# Redesigning a minibinder against ribosomal protein eL38

The target is large ribosomal subunit protein eL38 from *Neurospora crassa*.

Target sequence: MPQEIGDIKKFIEICRRKDASAARIKKNKATQQIKFKVRCQKYLYTLVLKDSDKAEKLKASLPPSLTIADVAKRNKKQTA

Starting binder sequence: SLLMAYERLKRRLKRRARRVYRRIASSPALRREIAIMVGLVIEDRVDKAMARGLSPAREEERILNEVIDFIRSVVRDHQ

Structure prediction before any mutation:
Amino acid sequence: MPQEIGDIKKFIEICRRKDASAARIKKNKATQQIKFKVRCQKYLYTLVLKDSDKAEKLKASLPPSLTIADVAKRNKKQTA
Amino acid sequence: SLLMAYERLKRRLKRRARRVYRRIASSPALRREIAIMVGLVIEDRVDKAMARGLSPAREEERILNEVIDFIRSVVRDHQ
């Protein structure tokens, strides 16, 4: 079950843990929320941001050992 | 003017935090990582204090202490 973190300091600390293996970033266009998810051994931790500048800085601060995947959702017609 | 007071608080906290991590983190690469992380933490804490209407003067020391502890933990883990 995902654990939502409301504290950017705690989230950064979790991302720096040795058991943190992968991160995903997804922007919700309807709410303008940007979700960061980090997989650790026991839990999937989630931080929700509303500021894209903060999100870019957080992405830049993540350790290089952490595999980062951006998950973009696009409203595109497939055939047009 | 309250918005200006919180913006001044952000700048002062970043300056005070920089004095700390420059002293204990000798690697330029580590200092650069810490600067980004510290900036994020300070902005978050000051924005939350502003949303609650908390006194900038009282919040400055509380936030700085949290930031110093964070810096120390980052430097310790890096070694």

All structures and binding effects here come from computation rather than measurement.

## E43D

The predicted affinity conferred by E43D roughly equals that of the starting design, which remains the baseline. On binder helix 2, Glu43 only grazes target Lys54, whereas the shorter Asp43 forms a salt bridge with target Lys57. Packing shifts elsewhere, with binder Ile36 leaving that same lysine, so the gains and losses may cancel.

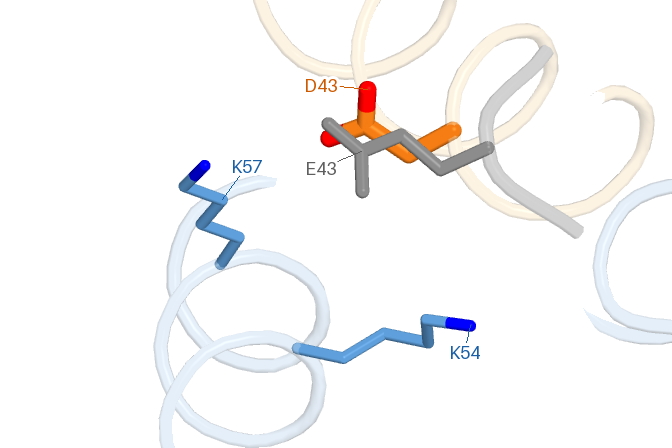
E43D beside target Lys54 and Lys57, with the old side chain gray, the new one orange and target residues blue. The close-ups each come from a single predicted structure, whose polar contacts are dashed; only those that persist from model to model count as bonds in the text.

## V74D

For binding to the target, V74D is predicted to be very harmful. Val74, on binder helix 3, rests against target Arg16. Aspartate might seem a natural partner for arginine, but this mutant has no reliable bound structure. The position probably needs nonpolar packing more than an opposite charge.

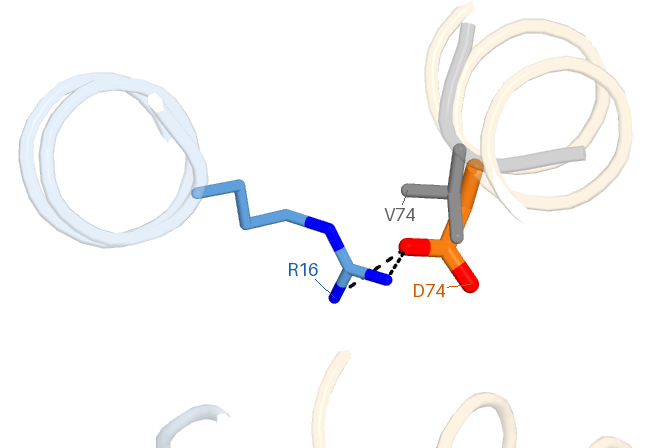
V74D and target Arg16.

## R45L

In the R45L mutant, the modelled interaction is slightly strengthened. Arg45, on binder helix 2, pairs with target Asp7 but also sits near the positive target Lys9. Leucine makes no lasting contact, while binder Lys48 takes over the salt bridge and binder Asp44 gains a hydrogen bond to the backbone of target Ile8. Relief of repulsion plausibly helps, and R45L joins the baseline.

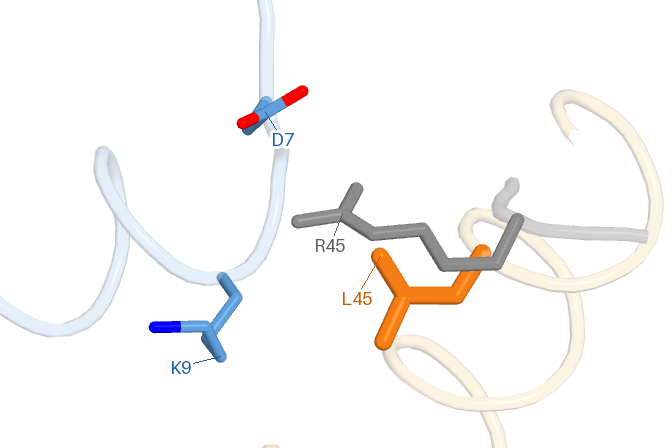
R45L near target Asp7 and Lys9.

## V74W

Incorporating V74W is expected to reduce affinity sharply. Tryptophan still lies against target Arg16, but binder Leu40 and Glu66 lose their packing with target Lys54 and Lys9, respectively. The large ring may nudge the helices out of place, though the contacts hardly explain so large a loss.

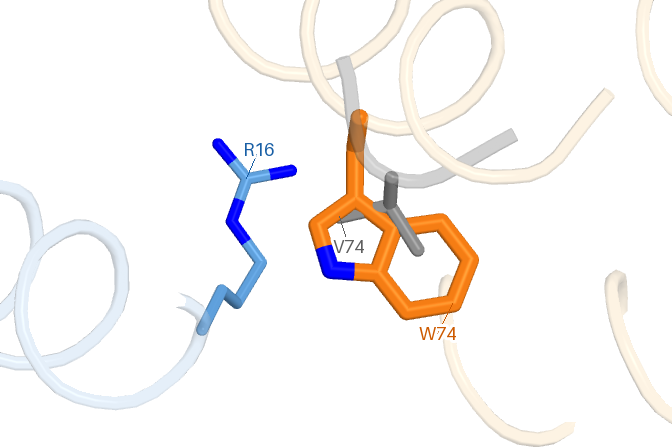
V74W next to target Arg16.

## V41D

With V41D, the binder's predicted hold on the target becomes far looser. Val41, on binder helix 2, leans on target Lys9, and with aspartate there is no dependable model of the complex. The valine probably covers the hydrocarbon stem of the lysine, a poor setting for a carboxylate.

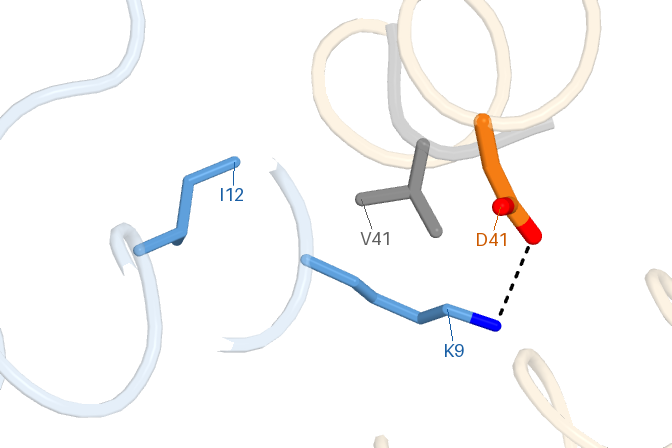
V41D with target Lys9 and Ile12.

## L40Y

If L40Y is introduced, binding is predicted to weaken. Leu40, on binder helix 2, nestles among target Lys54, Lys57 and Leu58. Tyrosine keeps these partners, reaches target Ile8 and hydrogen-bonds to the target backbone at Lys54. However, binder Asp47 and Lys48 lose their salt bridges, and binder Asp44 its hydrogen bond. A richer set of local contacts is evidently no guarantee of improvement.

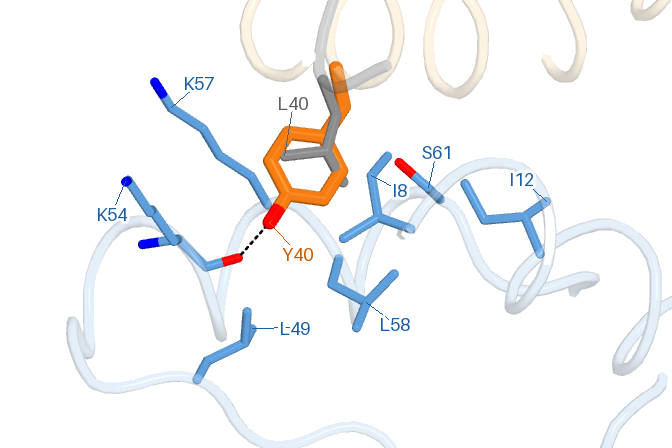
L40Y among target Ile8, Lys54, Lys57 and Leu58.

## E33K, I36Y, V41D and K48Y

The predicted affinity conferred by E33K, I36Y, V41D and K48Y trails far behind the baseline's. All lie on binder helix 2, where Ile36 normally meets target Ser61 and Lys48 holds target Gly6 and Asp7. The mutant cannot be placed with confidence. V41D was already very damaging alone and could suffice, so the other replacements cannot be judged.

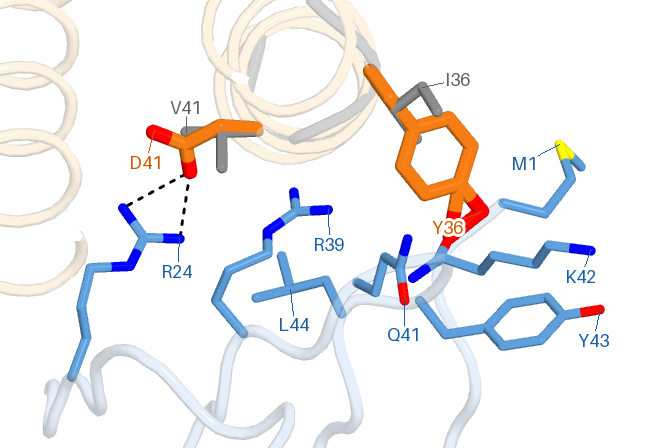
I36Y and V41D, with the old binder overlaid on the new pose, near target Arg39, Tyr43 and Leu44.

## M37Y, D44L, D47Y and K48H

For predicted binding, the combination of M37Y, D44L, D47Y and K48H is severely harmful. In the baseline, binder Met37 touches target Ile12 and Ser61, while binder Asp44, Asp47 and Lys48 make polar links to target Gly6, Asp7, Ile8 and Lys54. No trustworthy complex emerges. Either losing those links or adding bulk at binder position 37 could be responsible.

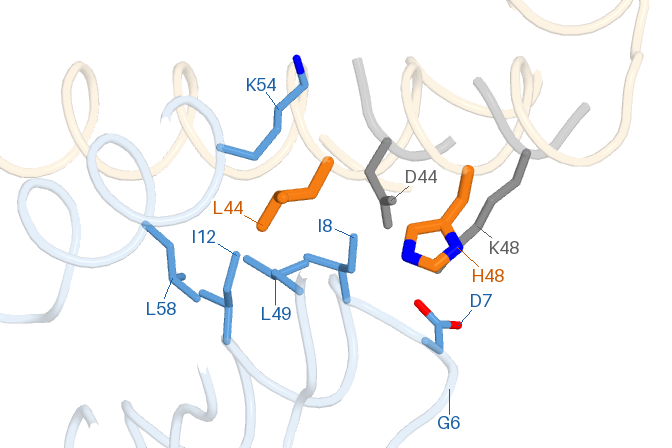
D44L and K48H facing target Gly6, Asp7, Ile8 and Lys54.

## L40F

In the L40F mutant, the computed interaction is essentially preserved, and the baseline keeps leucine. Phenylalanine retains target Lys54, Lys57 and Leu58 and adds Ile8. The contacts gained and lost elsewhere match those of L40Y, so the broken polar links cannot alone explain tyrosine's penalty. Its hydroxyl is the likelier cause, perhaps costing more to bury than its hydrogen bond repays.

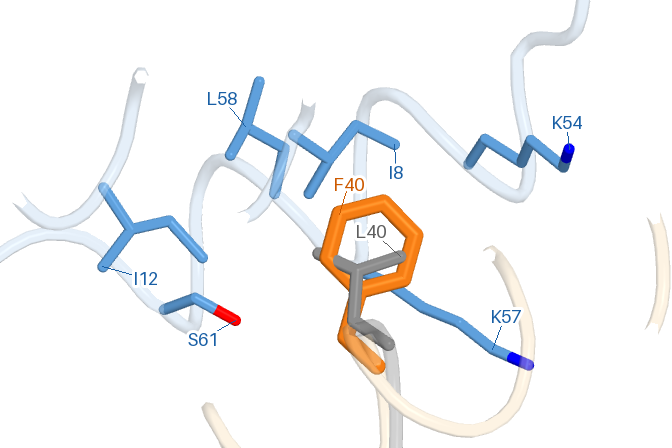
L40F among target Ile8, Lys54, Lys57 and Leu58.

## E33L, M37T, D47Y and D77Q

Incorporating E33L, M37T, D47Y and D77Q greatly reduces predicted affinity. Binder Leu33 and Thr37 both meet target Ser61, and Gln77, on binder helix 3, hydrogen-bonds to target Arg16 and Ser65. But the binder gives up Met37's packing with target Ile12, Asp47's salt bridge to target Lys54 and Phe70's contact with target Lys9. These losses may outweigh the gains, though no single replacement can be blamed.

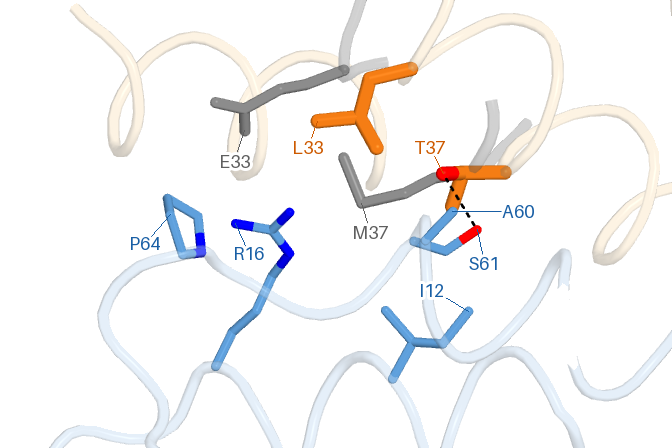
M37T and E33L near target Ile12, Arg16 and Ser61.

## E33H

With E33H, the binder's modelled hold becomes tighter. Glu33, on binder helix 2, merely brushes target Arg16 and Pro64. Histidine settles against target Ser61 and hydrogen-bonds to its backbone, while binder Glu43 gains a salt bridge to target Lys57. A compact ring that can both pack and donate a hydrogen bond seems to suit the end of this target helix. E33H enters the baseline.

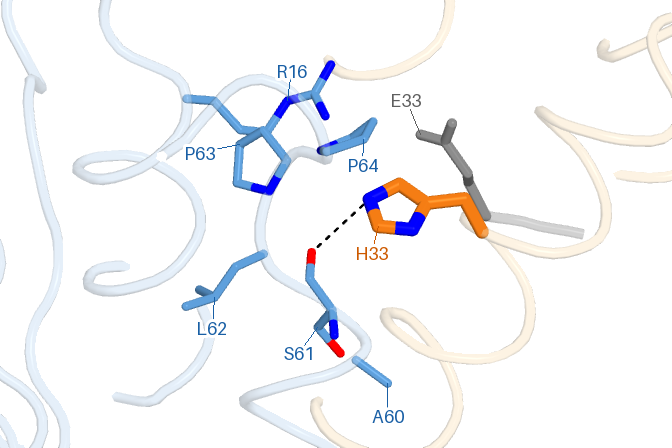
E33H beside target Arg16, Ser61 and Pro64.

## A5R, S26K, V41I and L45S

If A5R, S26K, V41I and L45S are introduced together, predicted binding improves slightly, and all four are carried forward. Binder positions 5 (helix 1), 26 (a loop) and 45 make no persistent target contact before or after. Binder Ile41 keeps valine's contact with target Lys9 and extends to target Ile12. That extra nonpolar packing is a plausible explanation, but V41I is never tested alone.

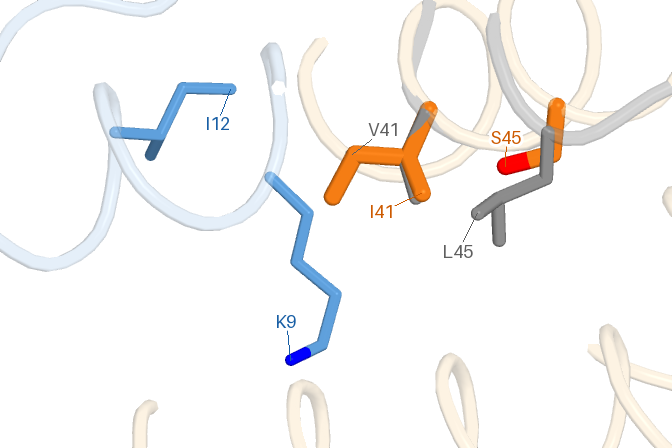
V41I and L45S with target Lys9 and Ile12.

## D77A

The computed affinity with D77A about equals that of the baseline, which keeps Asp77. Alanine removes a salt bridge to target Arg16 and makes no stable contact of its own. The ion pair apparently contributes little, as is common when water competes for both charges.

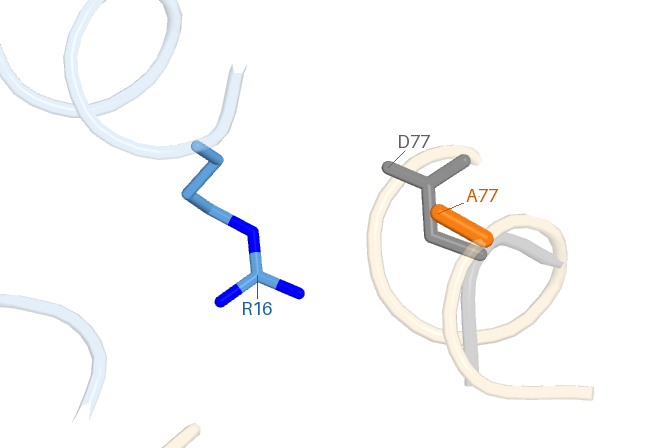
D77A beside target Arg16.

## I36S, E66Y, F70N and V74I

Together, I36S, E66Y, F70N and V74I are predicted to harm binding badly. In the baseline, binder Ile36 covers target Ala60 and Ser61, while binder Glu66, Phe70 and Val74 lie along target Lys9, Ile12, Glu13 and Arg16. The mutant finds no convincing bound arrangement. Trading isoleucine and phenylalanine for small polar residues probably strips away important packing, although the effects cannot be separated.

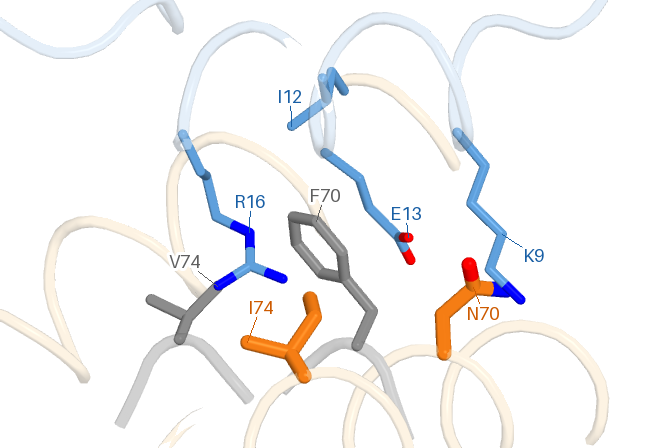
F70N and V74I opposite target Lys9, Ile12, Glu13 and Arg16.

## I36H, L40R, D47E and E66D

In the mutant carrying I36H, L40R, D47E and E66D, the predicted interaction is greatly weakened, and the binder's placement is uncertain. L40R is a natural suspect, since it puts a positive charge where leucine sat among target Ile8, Leu58, Lys54 and Lys57. The other replacements also alter contacting residues and may share the responsibility.

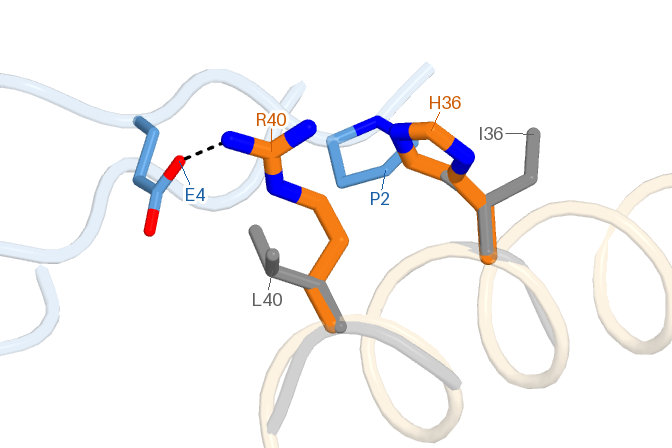
L40R and I36H, with the old binder overlaid on the new pose, near target Pro2 and Glu4.

## H33R, S45L, M50R and E66I

Incorporating H33R, S45L, M50R and E66I is expected to reduce affinity slightly. Binder Arg33 touches target Pro64, but forfeits histidine's contacts with target Ser61 and brings its charge near target Arg16. Binder positions 45 and 50 stay clear of the target, and binder Ile66 meets target Lys9 as glutamate did. H33R is thus the likeliest cause, though it is not isolated.

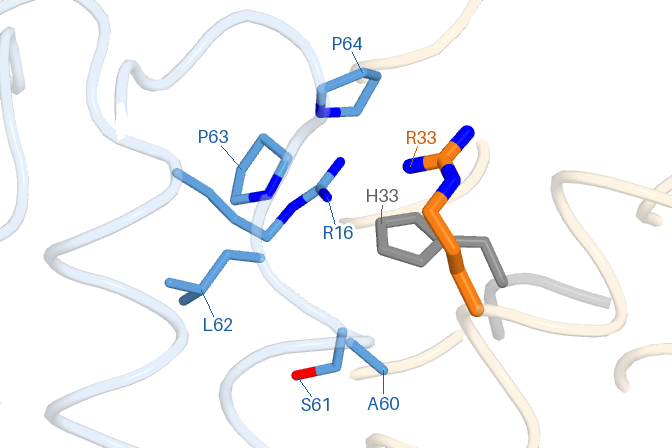
H33R near target Arg16, Ser61 and Pro64.

## M37Y

With M37Y, the predicted hold becomes much looser. In this baseline, binder Met37 touches only target Ser61. Tyrosine adds target Ile12 and Arg16 and a hydrogen bond to the Ser61 backbone, but binder His33 loses that serine entirely and binder Ile36 leaves target Ala60. The larger ring appears to displace useful neighbours.

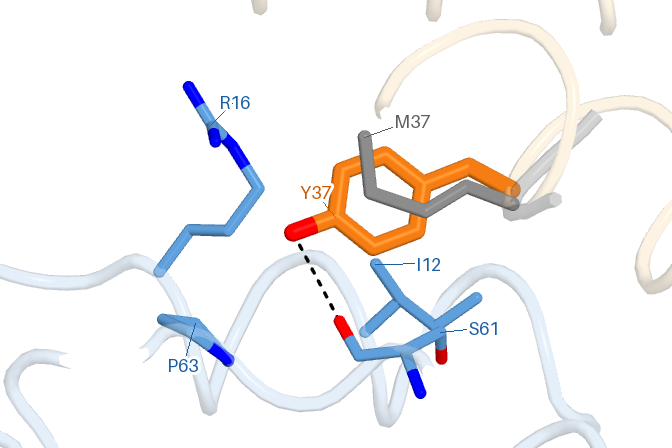
M37Y among target Ile12, Arg16, Ser61 and Pro63.

## The resulting design

The best design carries A5R, S26K, E33H, V41I and R45S relative to the start. It is predicted to bind far better than the starting design, with a confidently modelled interface.

Final binder sequence: SLLMRYERLKRRLKRRARRVYRRIAKSPALRRHIAIMVGLIIEDSVDKAMARGLSPAREEERILNEVIDFIRSVVRDHQ

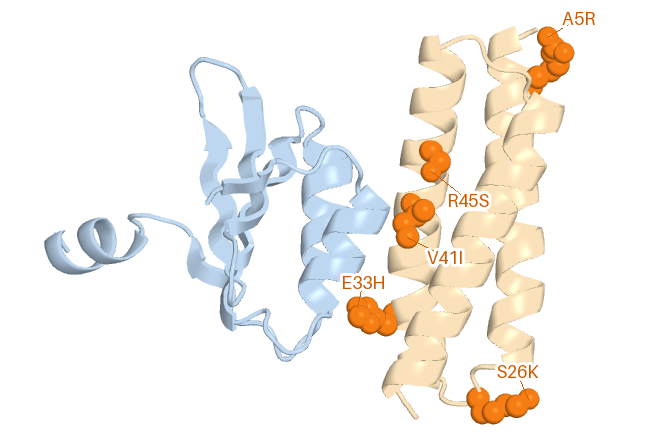
The whole final complex, with the target pale blue, the binder pale orange and side chains that differ from the start as orange spheres.

## What this target wants from a binder

The predictions favor a closely fitted nonpolar face on binder helices 2 and 3. Binder Leu40 sits against target Ile8, Lys54, Lys57 and Leu58, where phenylalanine also serves. Binder Ile41 and Phe70 cover target Lys9 and Ile12, binder Val74 meets target Arg16, and binder Ile36 and Met37 gather at target Ser61.

Around this face, they favor histidine at binder position 33, bonded to the target backbone, and an uncharged residue in place of arginine at 45. Binder Asp44 and Asp47 pair with target Lys54, and binder Lys48 bonds to the backbone of target Gly6, although none is tested alone. Salt bridges from binder positions 43 and 77 seem to matter little.

The predictions argue against aspartate at binder positions 41 and 74, despite the positive target residues nearby, and against tyrosine at 37 or 40 and tryptophan at 74. The target's lysines and arginine here appear to be packing surfaces as much as charges, best met by side chains that fit without crowding their neighbours.